# Designing an antibody Fv against a Geothrix cytochrome c

A surface that mixes charged and oily side chains poses an awkward chemical problem. A binder must cover the nonpolar groups while supplying partners for the polar ones it removes from water. The site studied here, on a cytochrome c from Geothrix, was such a surface: acids and bases lay beside leucines, a phenylalanine and a methionine, across helices and adjoining loops. Every structure and every effect on binding described below came from computational prediction, and none was measured.

Target sequence: MLRIGNAAVLPCLGSIQRALSRLLLPGWVLLAALSAPAQVAEARARTIPELKAFFQQNCTRCHGLDGSAKGPDGRRLGGLDFTKAAHEFRTLSGPASEREIRTMIRTIRKGILFGYSMPAWKDQLSQEDATLMVREILLKAETGRTIEP

Starting antibody Fv: VH: EVQLQESGPSLVKPSQTLSLTCSVTGDAVFNGKWSWIRKFPGNKLEYMGYIFALGTTDYHPSLKSRISITRDTSKNQYYLQLNSVTTEDTATYYCARGLLEYWGQGTSVTVSS VL: DIVLTQSPATLSVTPGDSVSLSCRASQSVSSYLHWYQQKSHESPRLLIKYASTLESGIPSRFSGSGSGTDFTLSINSVETEDFGMYFCQQTNSWPLTFGGGTKLEIK

Computed backbone of the complex, before any changes:
């Protein structure tokens, strides 16, 4: 049992099933990409709409459609309620705000408890992507407002 | 509905550490901002500090050298520790949530010899 | 630290009177100013948030106005249960601070 006595752990177990289902389909379909040139392009962060789409696909099981950590039936999900955090974030000092942002970014990229409590996303979200996700999406969440492109 | 309840000693001797517990029901203690406030004799309120979301704390500058706010998410509790108290720390202590829309009942603490 | 100055310190009125309580900030707090009521032997109760938004469950005779440095809590036709202490609080800047309070008492 990898629970740490925190009730927020239980609803996030479903995230593991999503990761496994993504491994079975694309292998041979991607052979068409063999013609791609070996060109070095400067990386840039994803756009806000692209990050909202990422949230829809990967984060809603534990954080809800609006980031409120509530399911469609109003049941409490196990993730952090971003709508409460966003609402109250303004009352933090500047230094405290930056500490919390850094912790949120690290948590998204590295997960909690080897991915059991919160999956690690570092292989899919760069530092810049996670920064935009936190600052422009999660800390602007509002109850009842679906996070969508 | 969120409910908060303070517990701890009502009398503490000078130079000792004041330790208070806030027990929370109705929400998880990692959701949002969880505060400690005190009211001195004479009706003066002081916002002492908080623990936020992923564990970030901040404290009133006058208390920073001797205050600690911590939590235990498994018990759904958060705590105040105030070191090296003097008679000037005599107050009613409250825990409160968020924009202070929910308050505990308060616990009276006297610092006296 | 932002200092909030409440006036008057004490306001004596008869039930049925309409009153205004003042809170003045030493520098702008935008609209991040909130009002609390505390009756004897009770915990504070949030009345008004963000200068003018009435908290759920608070009677409509309470209202708030102002922005920047000058804020007013108004009580239209004071009722006997309204007597007690009133505090303003700012959440614009750290540390968060309260005003010194206004005591509303029966004349």
């Amino acid at each position: 049992m990898l629970r740490i006595g925190n009730a927020a752990v239980l609803p996030c177990l479903g995230s593991i099933q999503r990761a496994l289902s993504r491994l079975l389909l694309p292998g041979w379909v991607l052979l068409a990409a063999l013609s791609a040139p070996a060109q070095v392009a400067e990386a840039r962060a994803r756009t806000i709409p692209e990050l909202k789409a990422f949230f829809q696909q990967n984060c809603t099981r534990c954080h809800g459609l609006d980031g409120s950590a509530k399911g469609p039936d109003g049941r409490r999900l196990g993730g952090l309620d971003f709508t409460k955090a966003a609402h109250e974030f303004r009352t933090l000092s500047g230094p405290a705000s930056e500490r919390e942002i850094r912790t949120m970014i690290r948590t998204i990229r590295k997960g909690i408890l080897f991915g059991y409590s919160m999956p690690a996303w570092k292989d899919q979200l760069s530092q810049e992507d996670a920064t935009l996700m936190v600052r422009e999406i999660l800390l602007k969440a509002e109850t009842g407002r679906t996070i969508e492109p | 509905e969120v409910q908060l309840q303070e517990s701890g000693p009502s009398l503490v001797k000078p130079s000792q550490t004041l330790s208070l517990t806030c027990s929370v029901t109705g929400d998880a203690v990692f959701n949002g901002k969880w505060s400690w406030i005190r009211k001195f004799p004479g009706n003066k309120l002081e916002y002492m500090g908080y623990i936020f979301a992923l564990g970030t704390t901040d404290y009133h500058p006058s208390l920073k050298s001797r205050i600690s706010i911590t939590r235990d998410t498994s018990k759904n509790q958060y705590y105040l520790q105030l070191n090296s108290v003097t008679t000037e720390d005599t107050a009613t202590y409250y825990c409160a949530r968020g924009l202070l829309e929910y308050w505990g009942q308060g616990t009276s603490v006297t610092v006296s010899s | 630290d932002i200092v909030l100055t409440q006036s008057p310190a004490t306001l004596s009125v008869t039930p049925g009177d309409s009153v205004s309580l003042s809170c003045r900030a030493s520098q702008s707090v935008s609209s991040y100013l909130h009002w609390y009521q505390q009756k004897s032997h009770e915990s504070p109760r949030l009345l008004i948030k963000y200068a003018s938004t009435l908290e759920s469950g608070i009677p409509s005779r309470f209202s708030g106005s102002g922005s920047g440095t000058d804020f007013t809590l108004s009580i239209n036709s004071v009722e006997t249960e309204d007597f007690g202490m009133y505090f303003c609080q700012q959440t614009n800047s750290w540390p968060l601070t309260f005003g010194g309070g206004t005591k509303l008492e029966i004349k």

The prefixes H: and L: mark the binder's heavy and light chains, and residues without a prefix belong to the target. Numbering runs sequentially along each chain and follows no antibody scheme.

In the starting model, CDR-H1 lay against R76, L80, D81 and K84, and reached E88 and T91. CDR-H2 covered a broad area that included F89, L92, A96, E100 and M104, while CDR-H3 faced K84 and E88. The light chain touched H87, R90, T91 and S93. Each trial made a mutation in the template, meaning the best design so far, and was judged against it.

Trial 1. H:R97K made predicted binding much weaker. In CDR-H3, the arginine had formed a salt bridge with E88 and rested against K84, despite their shared positive charge. Lysine kept the salt bridge but no longer touched K84, and L:T91 lost its contact with the target's T91. Preserving the charge was therefore not enough, perhaps because a slender lysine could not replace the flat surface of the guanidinium group. The starting design remained the template.

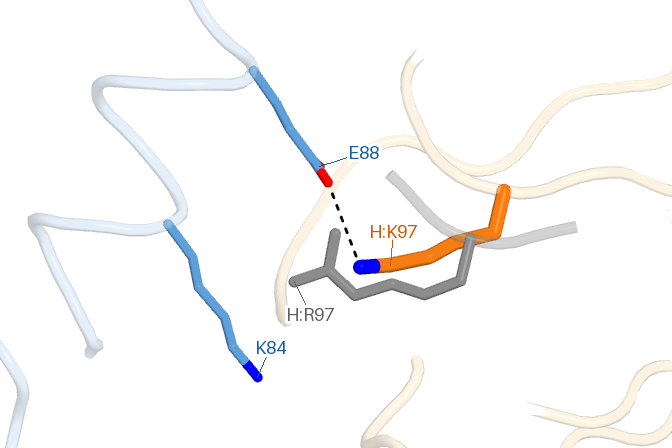
H:R97K near target K84 and E88, with the old side chain in gray, the new one in orange and target residues in blue. These views use one predicted model apiece and draw its polar contacts as dashes; the description keeps to bonds found in a majority of the models.

Trial 2. H:F52L ranked far worse. The phenylalanine of CDR-H2 had nestled among A85, E88, F89, L92 and E100. With leucine, the complex could not be modelled reliably, so no new contacts could be assigned. Leucine is hydrophobic too, but it probably lacked the breadth to span this patch.

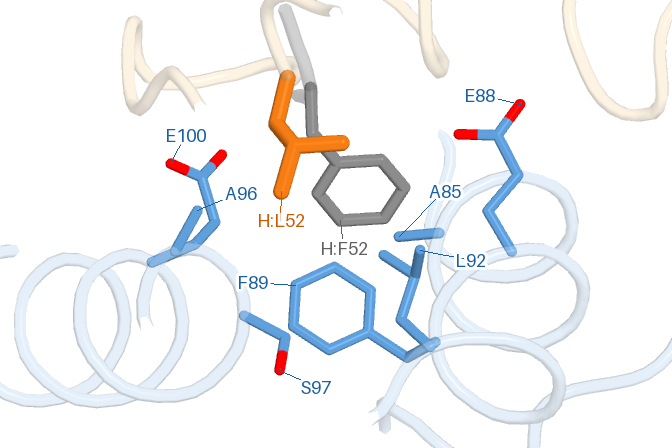
H:F52L among target A85, E88, F89, L92 and E100.

Trial 3. H:L54Y was predicted to be strongly deleterious. This CDR-H2 leucine had lain against L80, T103 and M104, with its backbone hydrogen-bonded to E100. The tyrosine variant had no dependable binding geometry. A longer, rigid side chain ending in a hydroxyl may have been too much for this largely nonpolar niche.

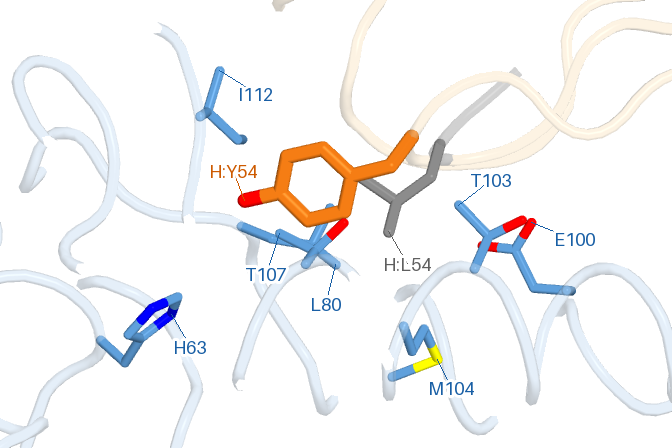
H:L54Y with target L80, E100, T103 and M104.

Trial 4. With H:D58Y, predicted binding was far weaker. The aspartate, also in CDR-H2, had accepted a hydrogen bond from S93 and touched A96. The placement of the variant on the target was uncertain. Tyrosine removed a compact carboxylate and added considerable bulk, and either change could have been responsible.

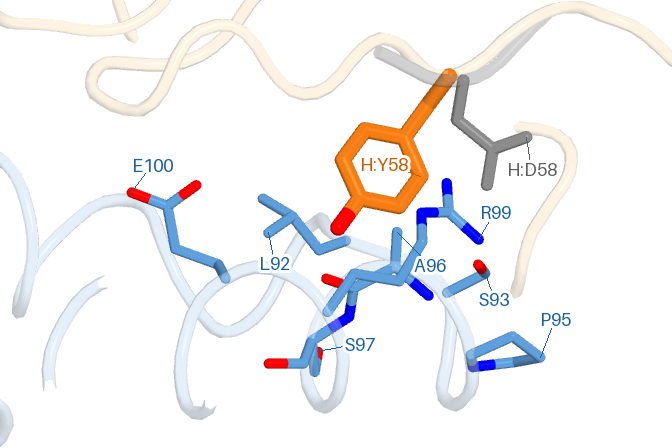
H:D58Y overlaid on the template's pose, near target L92, S93 and A96.

Trial 5. H:R97H ranked better. Histidine gave up the salt bridge with E88, but it stayed against K84 and formed a hydrogen bond with it, while H:L99 gained a contact with E88. Being mostly uncharged at neutral pH, histidine can accept a hydrogen bond from a lysine that arginine would repel. Together with trial 1, this suggested that a compatible contact with K84 mattered more here than pairing charges with E88. This design became the template.

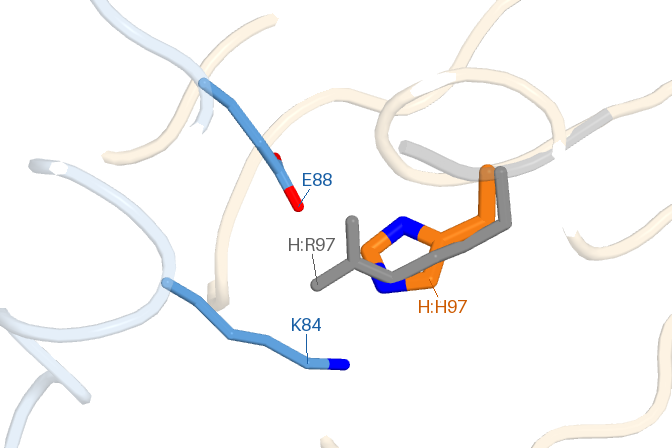
H:R97H beside target K84 and E88.

Trial 6. H:N31Y weakened predicted binding sharply. In the template, this CDR-H1 asparagine touched D81 and donated a hydrogen bond to its backbone. No trustworthy arrangement emerged for the tyrosine variant. Its hydroxyl can form hydrogen bonds, but on the end of a large ring it was probably poorly placed to stand in for the amide.

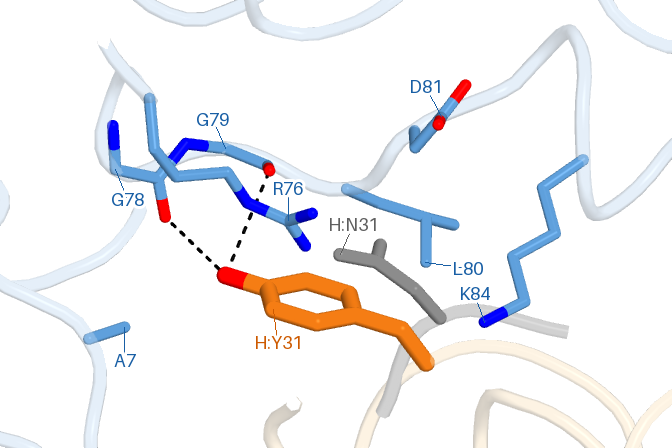
H:N31Y by target R76, G79, L80 and D81.

Trial 7. H:Y50V ranked much worse. The tyrosine, on the edge of CDR-H2, had leaned on L92, and with valine the binding mode was left unresolved. A short, branched side chain might not have reached L92, although that modest contact did not fully account for so large an effect.

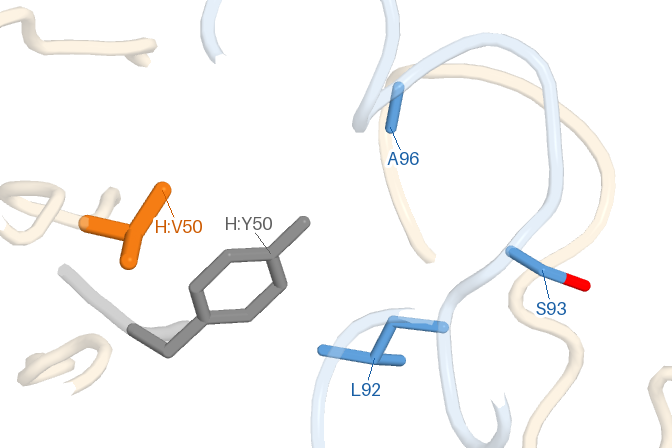
H:Y50V near target L92, S93 and A96.

Trial 8. H:N31L was predicted to be highly deleterious. Leucine is close to asparagine in size and branching, but its side chain cannot make the hydrogen bond to the D81 backbone. This complex was also too uncertain to interpret. The result suggested that the position needed polar chemistry as well as a suitable shape.

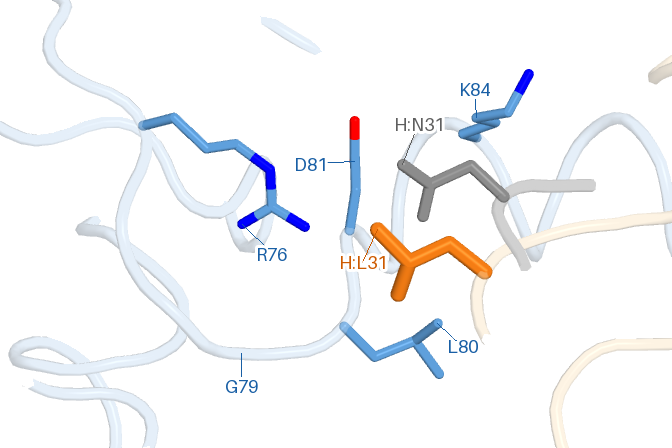
H:N31L with target R76, G79, L80 and D81.

Trial 9. Predicted binding was much weaker with H:F52I. Isoleucine reached only L92, abandoning the ring's contacts with A85, E88, F89 and E100. The losses spread: H:N31 no longer rested on D81, and H:L54 lost its packing against L80 and E100. The phenylalanine thus appeared both to fill its own patch and to hold neighboring residues against the target.

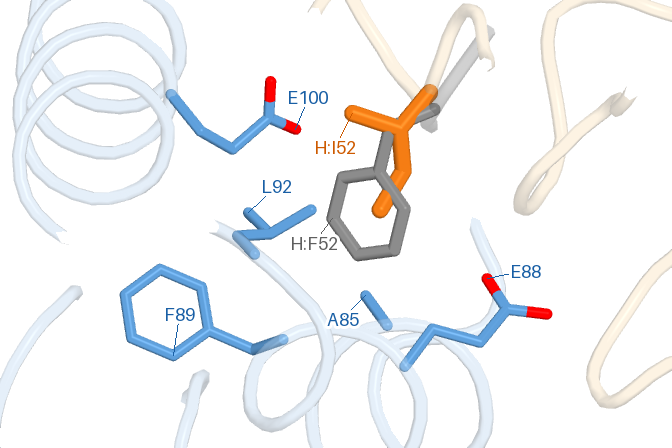
H:F52I amid target A85, E88, F89, L92 and E100.

Trial 10. H:N31Q gave stronger predicted binding. Glutamine, one methylene longer than asparagine, kept the hydrogen bond to the D81 backbone, added another to the G79 backbone, and lay against R76, L80 and D81. Elsewhere, H:T56 gained a hydrogen bond to the E100 backbone and L:Y50 engaged H87, while H:D27 lost its salt bridge with K84. Given the tyrosine and leucine results, the likely advantage was an amide with extra reach along the exposed loop backbone. The new template carried H:N31Q/R97H.

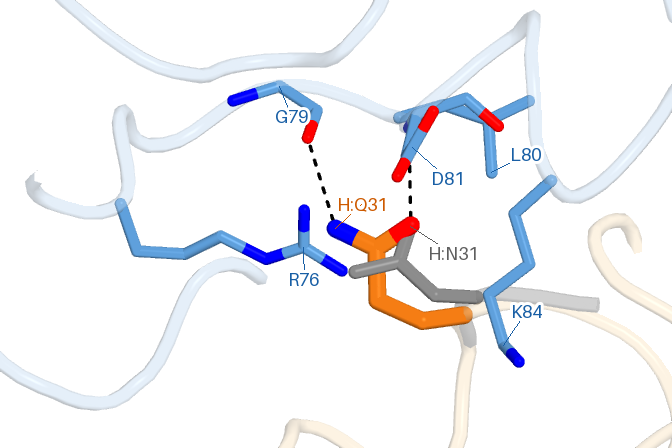
H:N31Q alongside target R76, G79, L80 and D81.

Trial 11. H:Y50L ranked far below the template. Leucine only grazed L92, where tyrosine had sat firmly, and the binder shifted on the target. H:F52 came away from A85 and E88, and H:T56 from A96. New contacts with K84 and E88, including a restored salt bridge from H:D27 to K84, did not compensate. The tyrosine seemed to help position the rest of CDR-H2.

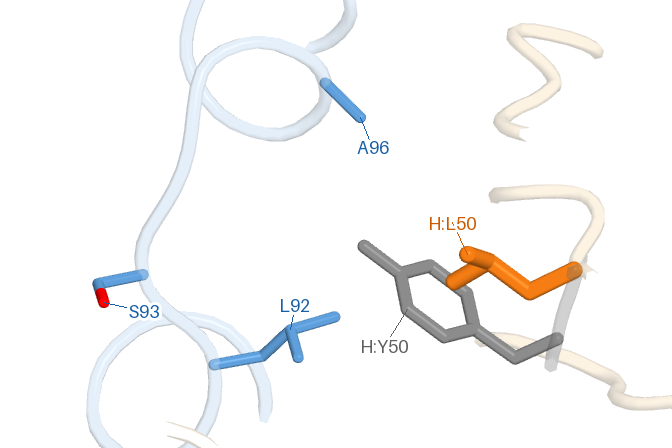
H:Y50L with target L92, S93 and A96.

Trial 12. H:Y50R was predicted to be strongly deleterious. Arginine was long, yet it merely brushed L92 and A96. H:F52 again lost A85 and E88, and H:K33 lost its hydrogen bond to T91, although H:D27 paired with K84 and the light chain gained contacts at T91 and S93. A flexible, charged side chain was apparently a poor substitute for a ring beside nonpolar L92.

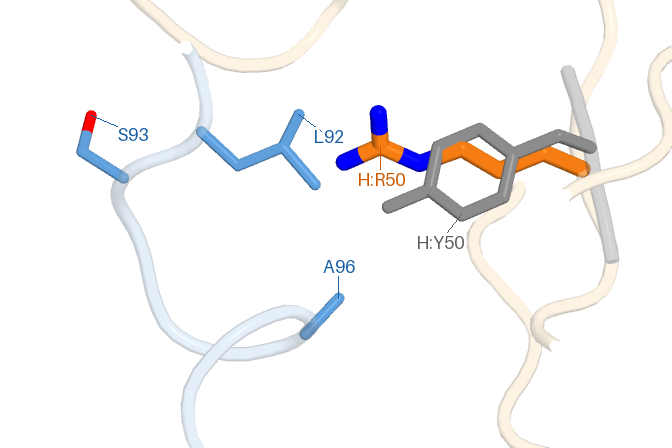
H:Y50R facing target L92, S93 and A96.

Trial 13. H:T56A was predicted to be neutral. In CDR-H2, threonine had touched A96, R99 and E100 and formed hydrogen bonds with E100. Alanine lost the hydroxyl and the R99 contact, but still touched A96 and E100 and bonded to E100 through its own backbone. Nearby, H:Y50 picked up contacts with the S93 backbone and A96, and H:D58 moved its packing from A96 to S93. These adjustments may have offset the loss. The template kept threonine.

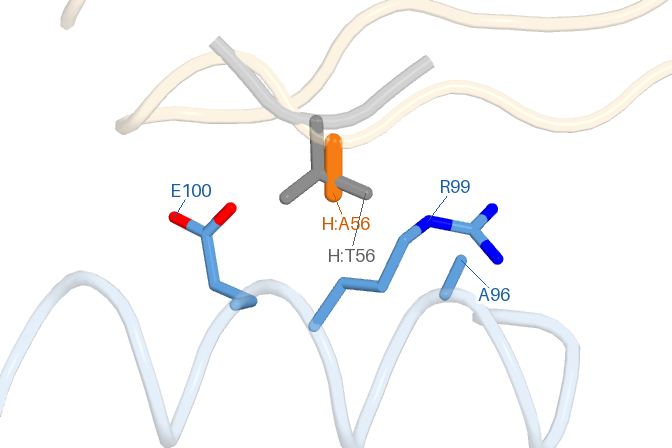
H:T56A against target A96, R99 and E100.

Trial 14. H:Y50Q left predicted binding far weaker. Glutamine made no lasting contact with the target in place of the one with L92, and the binder moved. H:F52 lost A85 and E88 while gaining A96, and H:K33 lost its bond to T91 while settling against E88. The salt bridge from H:D27 to K84 returned here too. As with leucine and arginine, removing the tyrosine disturbed H:F52, which pointed to a supporting role for the ring.

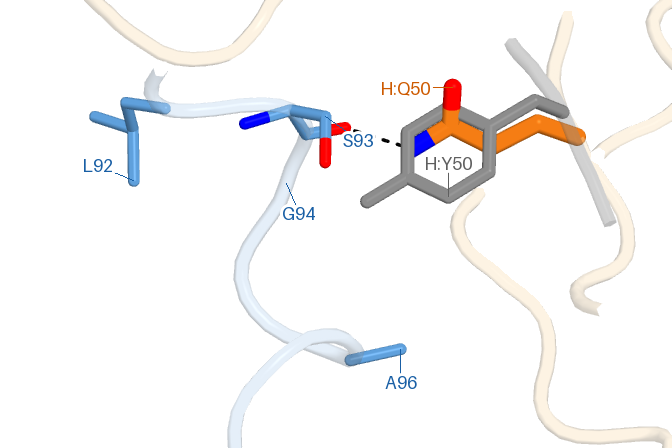
H:Y50Q near target L92, S93, G94 and A96.

Trial 15. H:F52D ranked much worse, and no credible complex was obtained. Aspartate removed the ring that had spanned A85, F89 and L92, and introduced a negative charge where phenylalanine had touched E88 and E100. Repulsion may have contributed, but the uncharged replacements had also fared badly, so loss of the broad nonpolar surface was the simplest shared explanation.

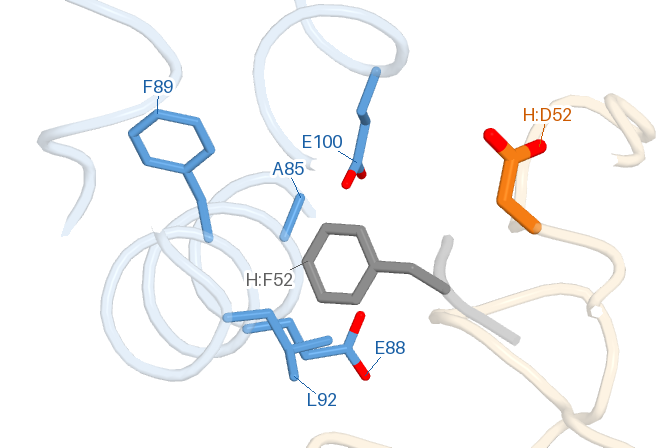
H:F52D among target A85, E88, F89, L92 and E100.

Trial 16. H:F30Y left predicted binding essentially unchanged. The CDR-H1 phenylalanine had rested on L80, whereas tyrosine instead formed a hydrogen bond with the G78 backbone. A nonpolar contact seemed to have been exchanged for a polar one of similar worth, and the mutation was not carried forward.

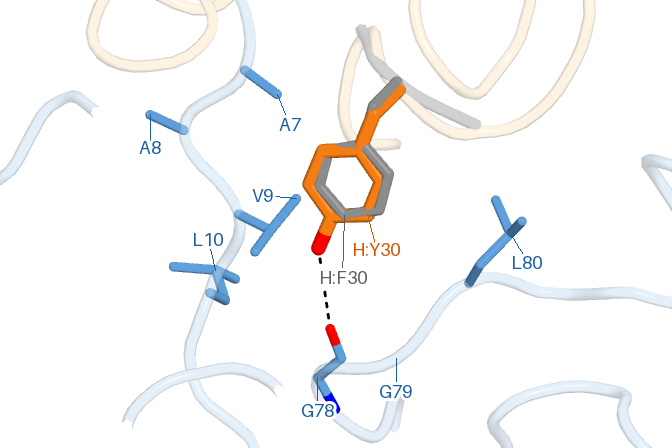
H:F30Y by target G78, G79 and L80.

The best design overall was H:N31Q/R97H, from trial 10. It ranked far better than the starting design, and its interface was predicted with confidence. In this model H:D27 formed its salt bridge with R76.

Final antibody Fv: VH: EVQLQESGPSLVKPSQTLSLTCSVTGDAVFQGKWSWIRKFPGNKLEYMGYIFALGTTDYHPSLKSRISITRDTSKNQYYLQLNSVTTEDTATYYCAHGLLEYWGQGTSVTVSS VL: DIVLTQSPATLSVTPGDSVSLSCRASQSVSSYLHWYQQKSHESPRLLIKYASTLESGIPSRFSGSGSGTDFTLSINSVETEDFGMYFCQQTNSWPLTFGGGTKLEIK

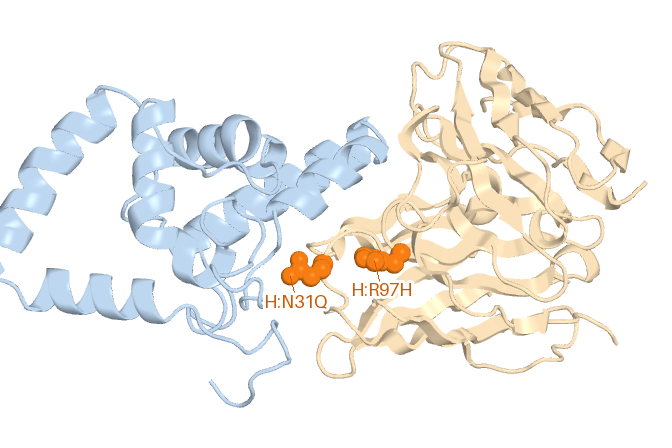
The whole final complex, with the target in pale blue, the binder in pale orange and the side chains changed by H:N31Q/R97H as orange spheres.

For this target, the predictions favored an aromatic core in CDR-H2, with H:F52 spanning the patch around A85, F89 and L92, and H:Y50 against L92. Every aliphatic or polar replacement tried at those positions was costly. They also favored leucine at H:54 near T103 and M104 and aspartate at H:58 for S93, with tyrosine to be avoided at both, although it was the only alternative tested.

Around that core, the predictions favored well-placed, uncharged hydrogen-bonding groups. Glutamine at H:31 suited the G79 and D81 backbone, where leucine and tyrosine did not. Histidine at H:97 suited K84 better than arginine and much better than lysine, even without a salt bridge to E88. There was more latitude at H:30, which tolerated tyrosine, and at H:56, which tolerated alanine. The light-chain contacts were never tested by mutation, so their importance remained unknown.